The target is a sigma-70 family RNA polymerase sigma factor from Bacteroidales, possibly just one domain of it.

Target sequence: METATIEALQNGNHKAFEEVFLAYFDKVKCFLTGILRSESDAEELAQDIFVKLWMNHTSINPNKGFSFYLYTIARNTALNHLKHKLIEENLRKTFDDLDEGVDSSDEILYAKEIGLLVEMAVYRMPAQ

Starting minibinder: MKEEEFIEEALKYIKKAIKKAEKKGKKEEAKELAKLREKIKKSSNPPRAVFHAVLLIMATGIDLKLAEKLLKLKRKYRREAKQ

The two are predicted to dock like this:
């Protein structure tokens, strides 16, 4: 991806973002599919990553490797997703023993949604 | 929620975005949104097409809050469809 395009993206140029989206979205989705082993989960996370990219466009450094930056975000997002999924599975298994824990599944879903919304709205963007 | 309901709700948000784009003098962006509106009506994958509209509304600076609402609608639909 050309540095001029990344500079335009940093400045909020929507044409530059469309170029980046068209160039990288399917690649990021494919990368995430390899990690998550679920194409639908990979698609959702790829969408979140591109929303975050828009929300934080002023924080992009056009003089750094953009592909490396984007795939670092994608890898960290995927690892966080797997961590939350594992926690959900472990809580369900340990819960079978006991009567209560009534709201554990709601708390897991709430934490997951908050994490995604936080990544969307405040992810890296409040860096003064 | 049914696919038809999802599409109808999404189109309401996109119509609002088109009106705001016109008020801000962003006529080209409004035309781009109108094209996406028609694409959504015909799409074999409406959530994917709606996501494209979310990105455009965010990118053109029309209304970030409206883009967030539209994204939440899409996620609610996908979550309910997984049941």
């Amino acid at each position: 991806m050309e540095t001029a395009t990344i500079e335009a993206l940093q400045n909020g140029n929507h044409k530059a973002f469309e170029e980046v989206f068209l160039a990288y979205f399917d690649k990021v989705k494919c990368f995430l599919t390899g990690i998550l082993r679920s194409e639908s989960d990979a698609e959702e996370l790829a969408q979140d990553i591109f929303v975050k990219l828009w929300m934080n466009h002023t924080s992009i450094n056009p003089n750094k490797g953009f592909s490396f930056y984007l795939y670092t975000i994608a890898r960290n997002t995927a690892l966080n997703h797997l961590k939350h999924k594992l926690i959900e599975e472990n809580l369900r298994k340990t819960f079978d023993d006991l009567d209560e824990g009534v709201d554990s599944s709601d708390e897991i879903l709430y934490a997951k949604e908050i994490g995604l919304l936080v990544e969307m709205a405040v992810y890296r963007m409040p860096a003064q | 929620m049914k696919e038809e309901e999802f599409i109808e709700e999404a189109l309401k948000y996109i119509k609002k975005a088109i009106k705001k784009a016109e008020k801000k003098g962003k006529k080209e962006e409004a035309k781009e949104l109108a094209k996406l509106r028609e694409k959504i009506k015909k799409s074999s994958n409406p959530p994917r097409a709606v996501f494209h509209a979310v990105l455009l509304i965010m990118a053109t600076g029309i209304d970030l809050k409206l883009a967030e609402k539209l994204l939440k609608l899409k996620r609610k639909y996908r979550r309910e469809a997984k049941q």

None of these binders was made or tested, and every structure and binding effect described is a prediction.

Q: The first step is K72T, in helix 4 of the binder, where Lys72 has no lasting contact with the target. How does it compare with the starting design?

A: It is predicted to bind worse, so the starting design remains the parent sequence, the best so far on which each swap is made. The variant cannot be placed reliably on the target. No lost contact explains this, though threonine suits a helix less well than lysine does.

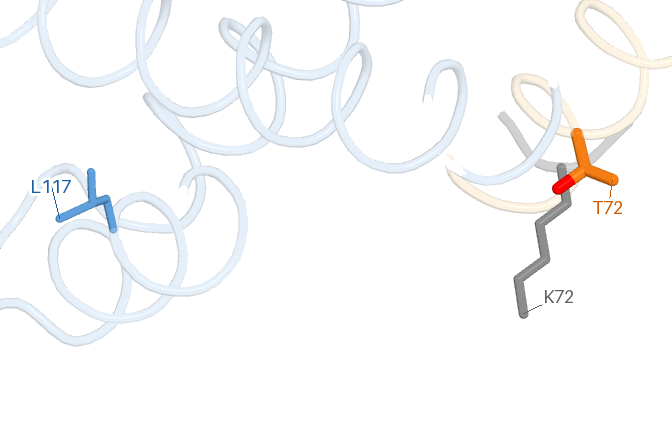
K72T is shown near target Leu117, with the old side chain gray, the new one orange and target residues blue. Here and below, any dashes link polar atoms that lie close in one sampled model; some don't hold up in repeat predictions, and the text doesn't count them.

Q: Binder Arg75, also in helix 4, forms a salt bridge with target Asp48. What does R75H do?

A: Computed binding goes down, and the swap is dropped. The position of the binder becomes uncertain. Histidine is shorter than arginine and mostly neutral, so it probably cannot maintain the charge pair.

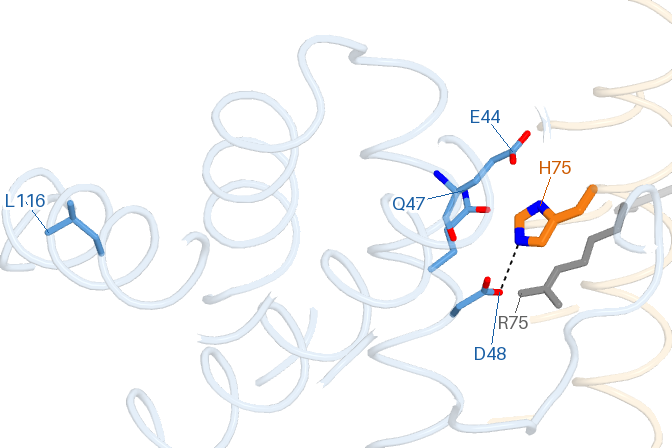
R75H is shown with target Glu44, Gln47, Asp48 and Leu116.

Q: In helix 3, binder Phe51 rests against target Phe21, Phe25, Gln47 and Val51. What happens with F51N?

A: The swap is predicted to diminish binding, and Phe51 stays. No dependable model of the complex emerges. A small polar amide is likely a poor substitute for an aromatic ring on this largely hydrophobic patch.

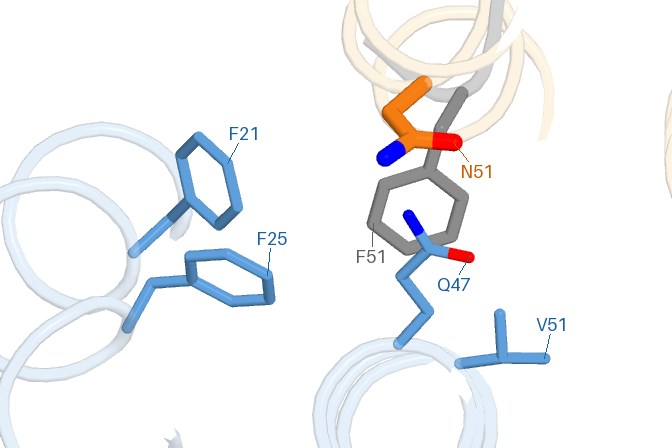
F51N, laid onto the earlier design's pose, is shown with target Phe21, Phe25, Gln47 and Val51.

Q: One helical turn along, binder Leu55 lies against target Phe17 and Phe21. How does L55V fare?

A: It is computed to be unfavorable and is set aside. The binding arrangement is left in doubt. Valine is still hydrophobic, but it is shorter and branches next to the backbone, so it may fit the two rings less well.

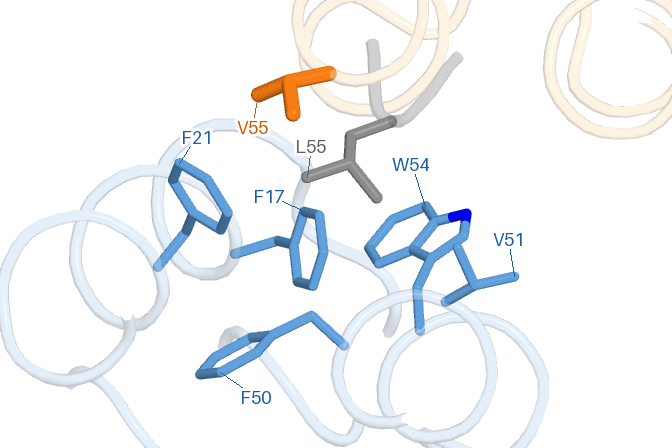
L55V is shown with target Phe17, Phe21, Phe50, Val51 and Trp54.

Q: Ala59, in binder helix 3, sits against target His14 and Trp54. What is the effect of A59L?

A: This swap is expected to hurt, so the parent sequence keeps alanine. The variant has no trustworthy placement. Where a methyl group already reaches the target, leucine may be too bulky to let the helix lie close.

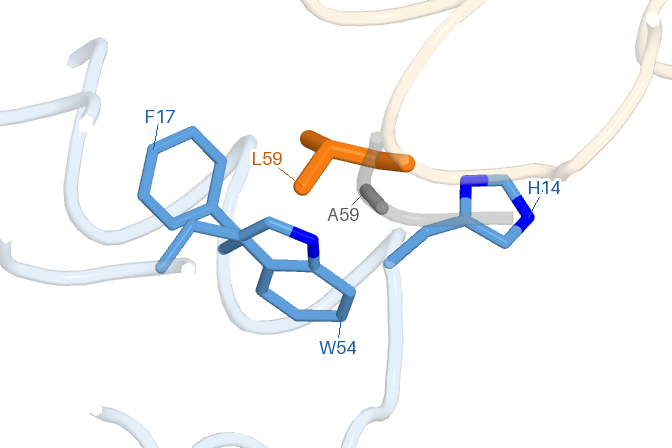
A59L is shown with target His14, Phe17 and Trp54.

Q: Leu56, in the same binder helix, only grazes target His14. What comes of L56A?

A: The variant is predicted to bind worse and is not kept. How it would sit on the target is unclear. So faint a contact hardly accounts for the result, and the leucine may instead support the binder's own fold.

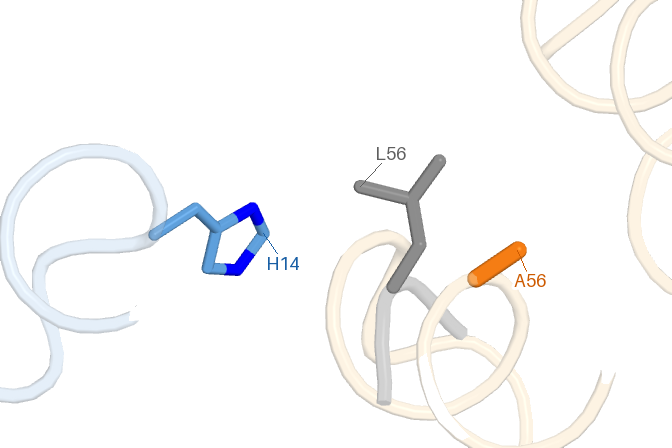
L56A is shown with target His14.

Q: Back in helix 4, binder Leu71 brushes target Val51. What does L71V change?

A: Computed binding falls, leaving the starting design as the parent sequence. Again the complex is not modelled with any certainty. The contacts say little about why, although valine's weaker taste for helices could contribute.

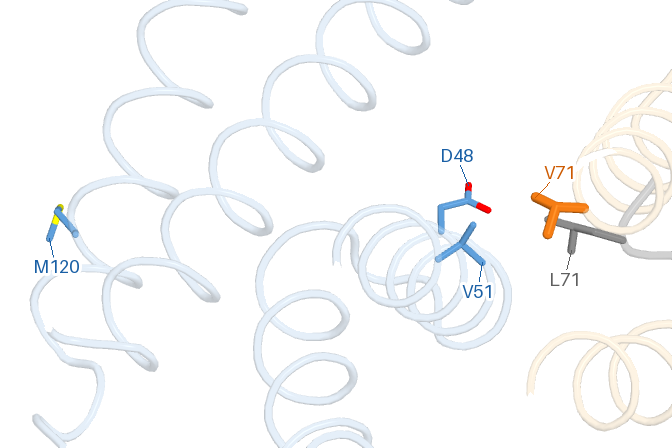
L71V is shown with target Asp48, Val51 and Met120.

Q: Arg79, near the end of binder helix 4, makes no persistent contact with the target. How does R79T turn out?

A: It is predicted to boost binding, and this variant becomes the parent sequence. Thr79 has no regular partner on the target either, and the changes appear elsewhere. Binder Arg78 gains a hydrogen bond to the backbone of target Ser40. Binder Arg48 gains a salt bridge with target Glu43, while also approaching the like charge of target Lys29. The benefit seems indirect, perhaps from the binder settling a little differently.

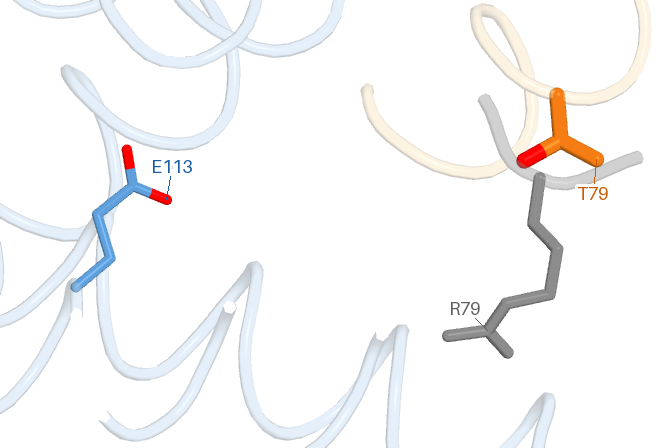
R79T is shown with target Glu113.

Q: In the parent sequence, which now carries Thr79, helix 4 residue Lys74 hydrogen-bonds to target Gln47. What follows from K74Y?

A: Computed binding goes up, and Tyr74 joins Thr79 in the parent sequence. The tyrosine retains the hydrogen bond and also leans against target Gln47. Binder Lys82 comes into contact with target Ser40, while binder Arg78 loses its bond to that residue's backbone. Target Gln47 is neutral, so its partner plausibly needs a hydrogen-bonding group but no charge.

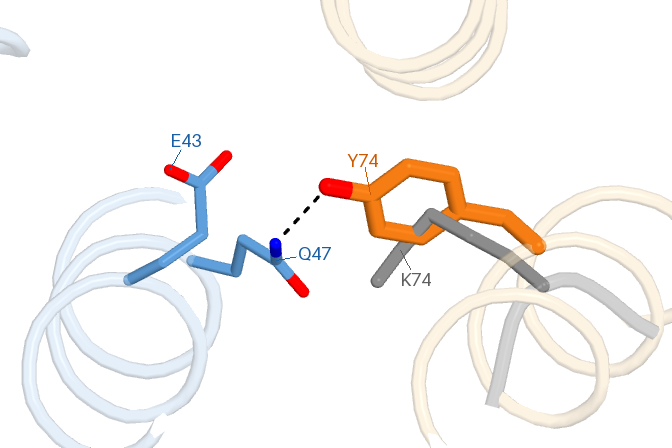
K74Y is shown with target Glu43 and Gln47.

Q: Met58, in binder helix 3, nestles among target Phe17, Val51 and Trp54. What does M58S do?

A: It is predicted to bind far worse, and Met58 is retained. No credible bound arrangement is found. Serine is short and polar, and probably leaves bare the hydrophobic surface that the long, flexible methionine covers.

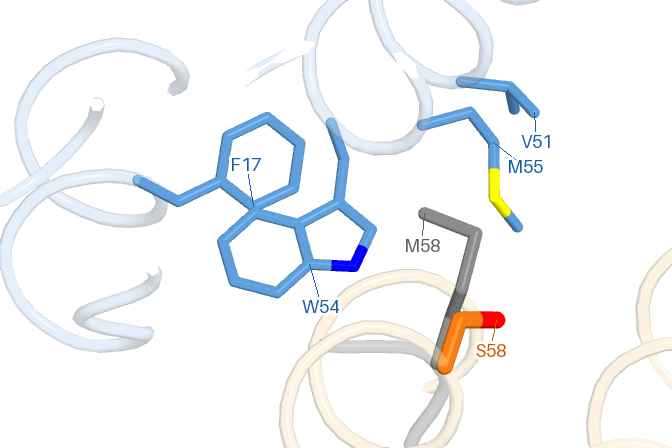
M58S, laid onto the earlier design's pose, is shown with target Phe17, Val51, Trp54 and Met55.

Q: Binder Leu55 still contacts target Phe17 and Phe21. What is the result of L55W?

A: The swap is computed to be strongly unfavorable and is discarded. The binder's placement is unresolved. Since the smaller valine and the larger tryptophan both fall short, this site appears to select for leucine's size and shape as well as its hydrophobicity.

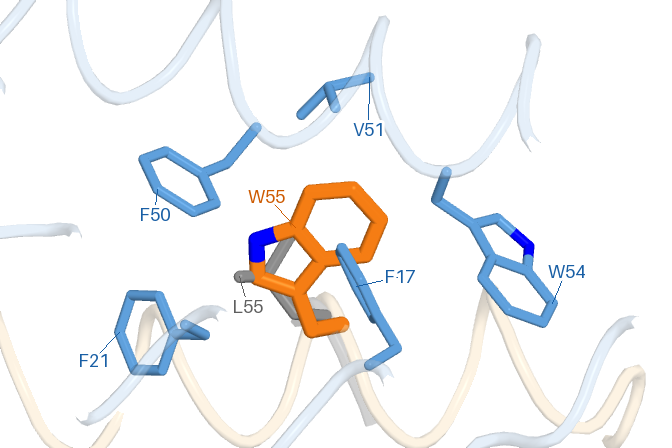
L55W, laid onto the earlier design's pose, is shown with target Phe17, Phe21, Phe50, Val51 and Trp54.

Q: Binder Tyr74 both hydrogen-bonds to target Gln47 and rests against it. How does Y74Q compare?

A: It is predicted to boost binding greatly, so the parent sequence now carries Gln74 and Thr79. The hydrogen bond to target Gln47 survives without the ring's packing. Binder Arg78 recovers its bond to the backbone of target Ser40 and gives up a salt bridge with target Glu43. A flexible, neutral amide may meet target Gln47 more comfortably than lysine or tyrosine, though the contacts alone do not explain so large a gain.

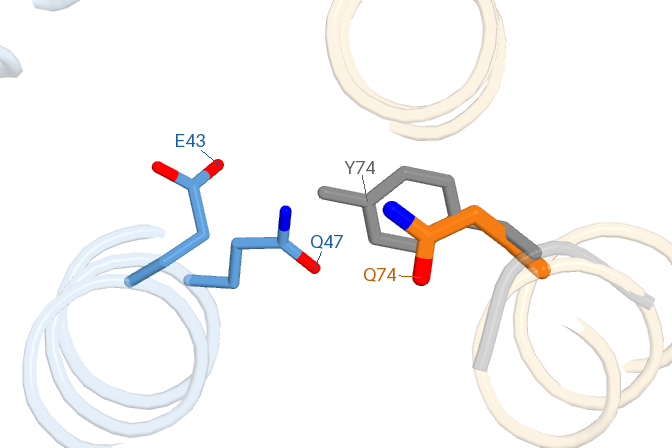
Y74Q is shown with target Glu43 and Gln47.

Q: Arg78, in binder helix 4, hydrogen-bonds to the backbone of target Ser40 and lies along target Glu43. What happens with R78H?

A: Computed binding is about the same, and the parent sequence keeps arginine. His78 bonds to both the backbone and the side chain of target Ser40, and touches target Ser40, Glu43 and Glu44. Binder Arg75 adds contact with target Glu44 and a hydrogen bond to target Gln47. A richer set of contacts need not mean better predicted binding, perhaps because exposed polar groups are equally content with water.

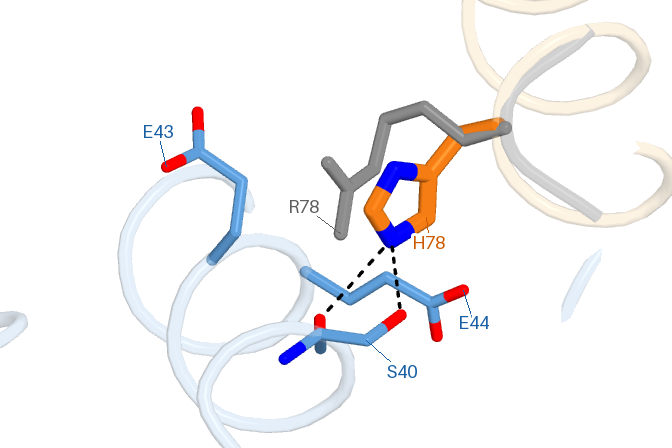
R78H is shown with target Ser40, Glu43 and Glu44, with the old binder laid onto the new pose.

Q: Starting again from binder Arg78, with its contacts to target Ser40 and Glu43, what does R78Q do?

A: The swap is expected to make little difference and is not adopted. Gln78 hydrogen-bonds to target Gln47 in place of the earlier partners. Arginine, histidine and glutamine perform alike, suggesting that this position accepts varied polar side chains and does not depend on positive charge.

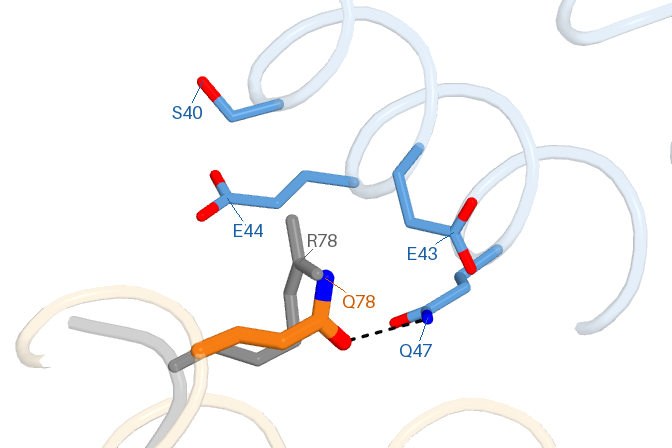
R78Q is shown with target Ser40, Glu43, Glu44 and Gln47.

Q: In binder helix 2, Glu29 sits against target His14. What is the effect of E29R?

A: Computed binding drops sharply, so Glu29 stays. Arg29 still touches target His14, and binder Glu32 is no longer close to the like charge of target Glu18. Those contacts do not explain the loss. One possibility is that a positive side chain is unwelcome near target His14 and its neighbor Lys15.

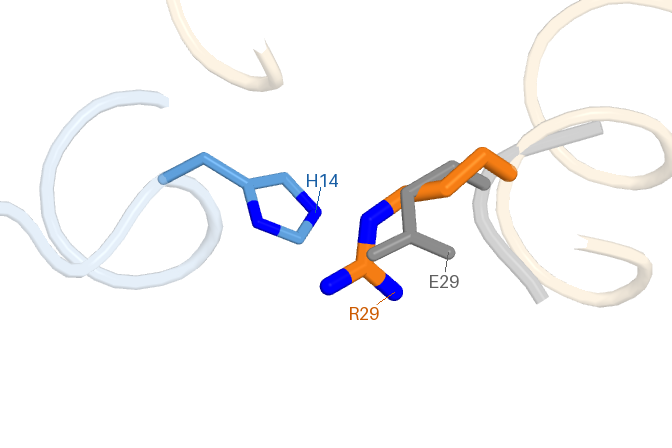
E29R is shown with target His14.

Q: Binder Gln74 hydrogen-bonds to target Gln47. How does Q74H fare?

A: It is predicted to diminish binding, and glutamine is kept. His74 makes a hydrogen bond to the same partner, and binder Glu32 gains a salt bridge with target Lys15. Lysine, tyrosine, histidine and glutamine all bond to target Gln47, so the bond's mere presence cannot separate them. Its geometry, or the fit of the side chain, may be what matters.

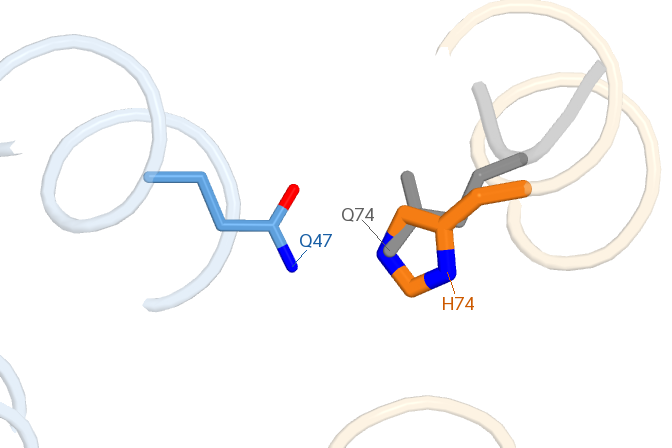
Q74H is shown with target Gln47.

Q: Binder Phe51 continues to cover target Phe21, Phe25, Gln47 and Val51. What comes of F51H?

A: The swap is expected to hurt a great deal, and the parent sequence is unchanged. The variant cannot be positioned with confidence. Histidine preserves a ring but, like asparagine, is smaller and more polar than phenylalanine. Both results suggest that this patch needs a large nonpolar face.

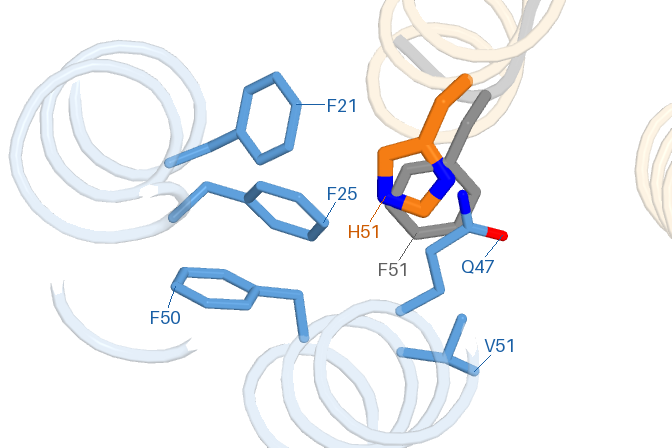
F51H, laid onto the earlier design's pose, is shown with target Phe21, Phe25, Gln47, Phe50 and Val51.

The best design overall is the starting sequence with K74Q/R79T. It is predicted to bind far better than the start, and its interface is modelled with confidence.

Final sequence: MKEEEFIEEALKYIKKAIKKAEKKGKKEEAKELAKLREKIKKSSNPPRAVFHAVLLIMATGIDLKLAEKLLKLQRKYRTEAKQ

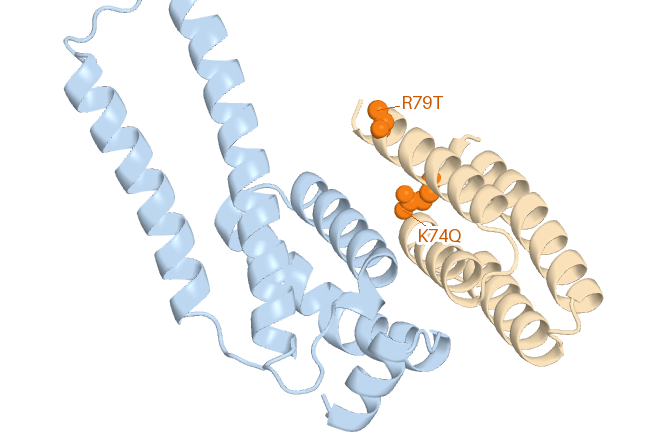
The whole final complex is shown with the target pale blue, the binder pale orange and the side chains that differ from the start as orange spheres.

The predictions favor a closely fitted hydrophobic center on binder helix 3. That means Phe51 against target Phe21, Phe25 and Val51, Leu55 against target Phe17 and Phe21, and Met58 against target Phe17, Val51, Trp54 and Met55. The small Ala59 completes it beside target His14, Phe17 and Trp54. They disfavor polar residues at binder positions 51 and 58, a smaller or larger side chain at 55, and added bulk at 59.

Around that center, they favor neutral glutamine at binder position 74 for target Gln47, arginine at 75 for target Asp48, and glutamate over arginine at 29, next to target His14. In the final model, binder Arg48 also pairs with target Asp26 and Glu43, and binder His52 hydrogen-bonds to target Glu18, though neither position was varied. Binder position 78 tolerates several polar side chains, and threonine is preferred to arginine at 79. Binder Leu56, Leu71 and Lys72 are best left alone despite having little or no contact with the target, since the swap tried at each is predicted to diminish binding.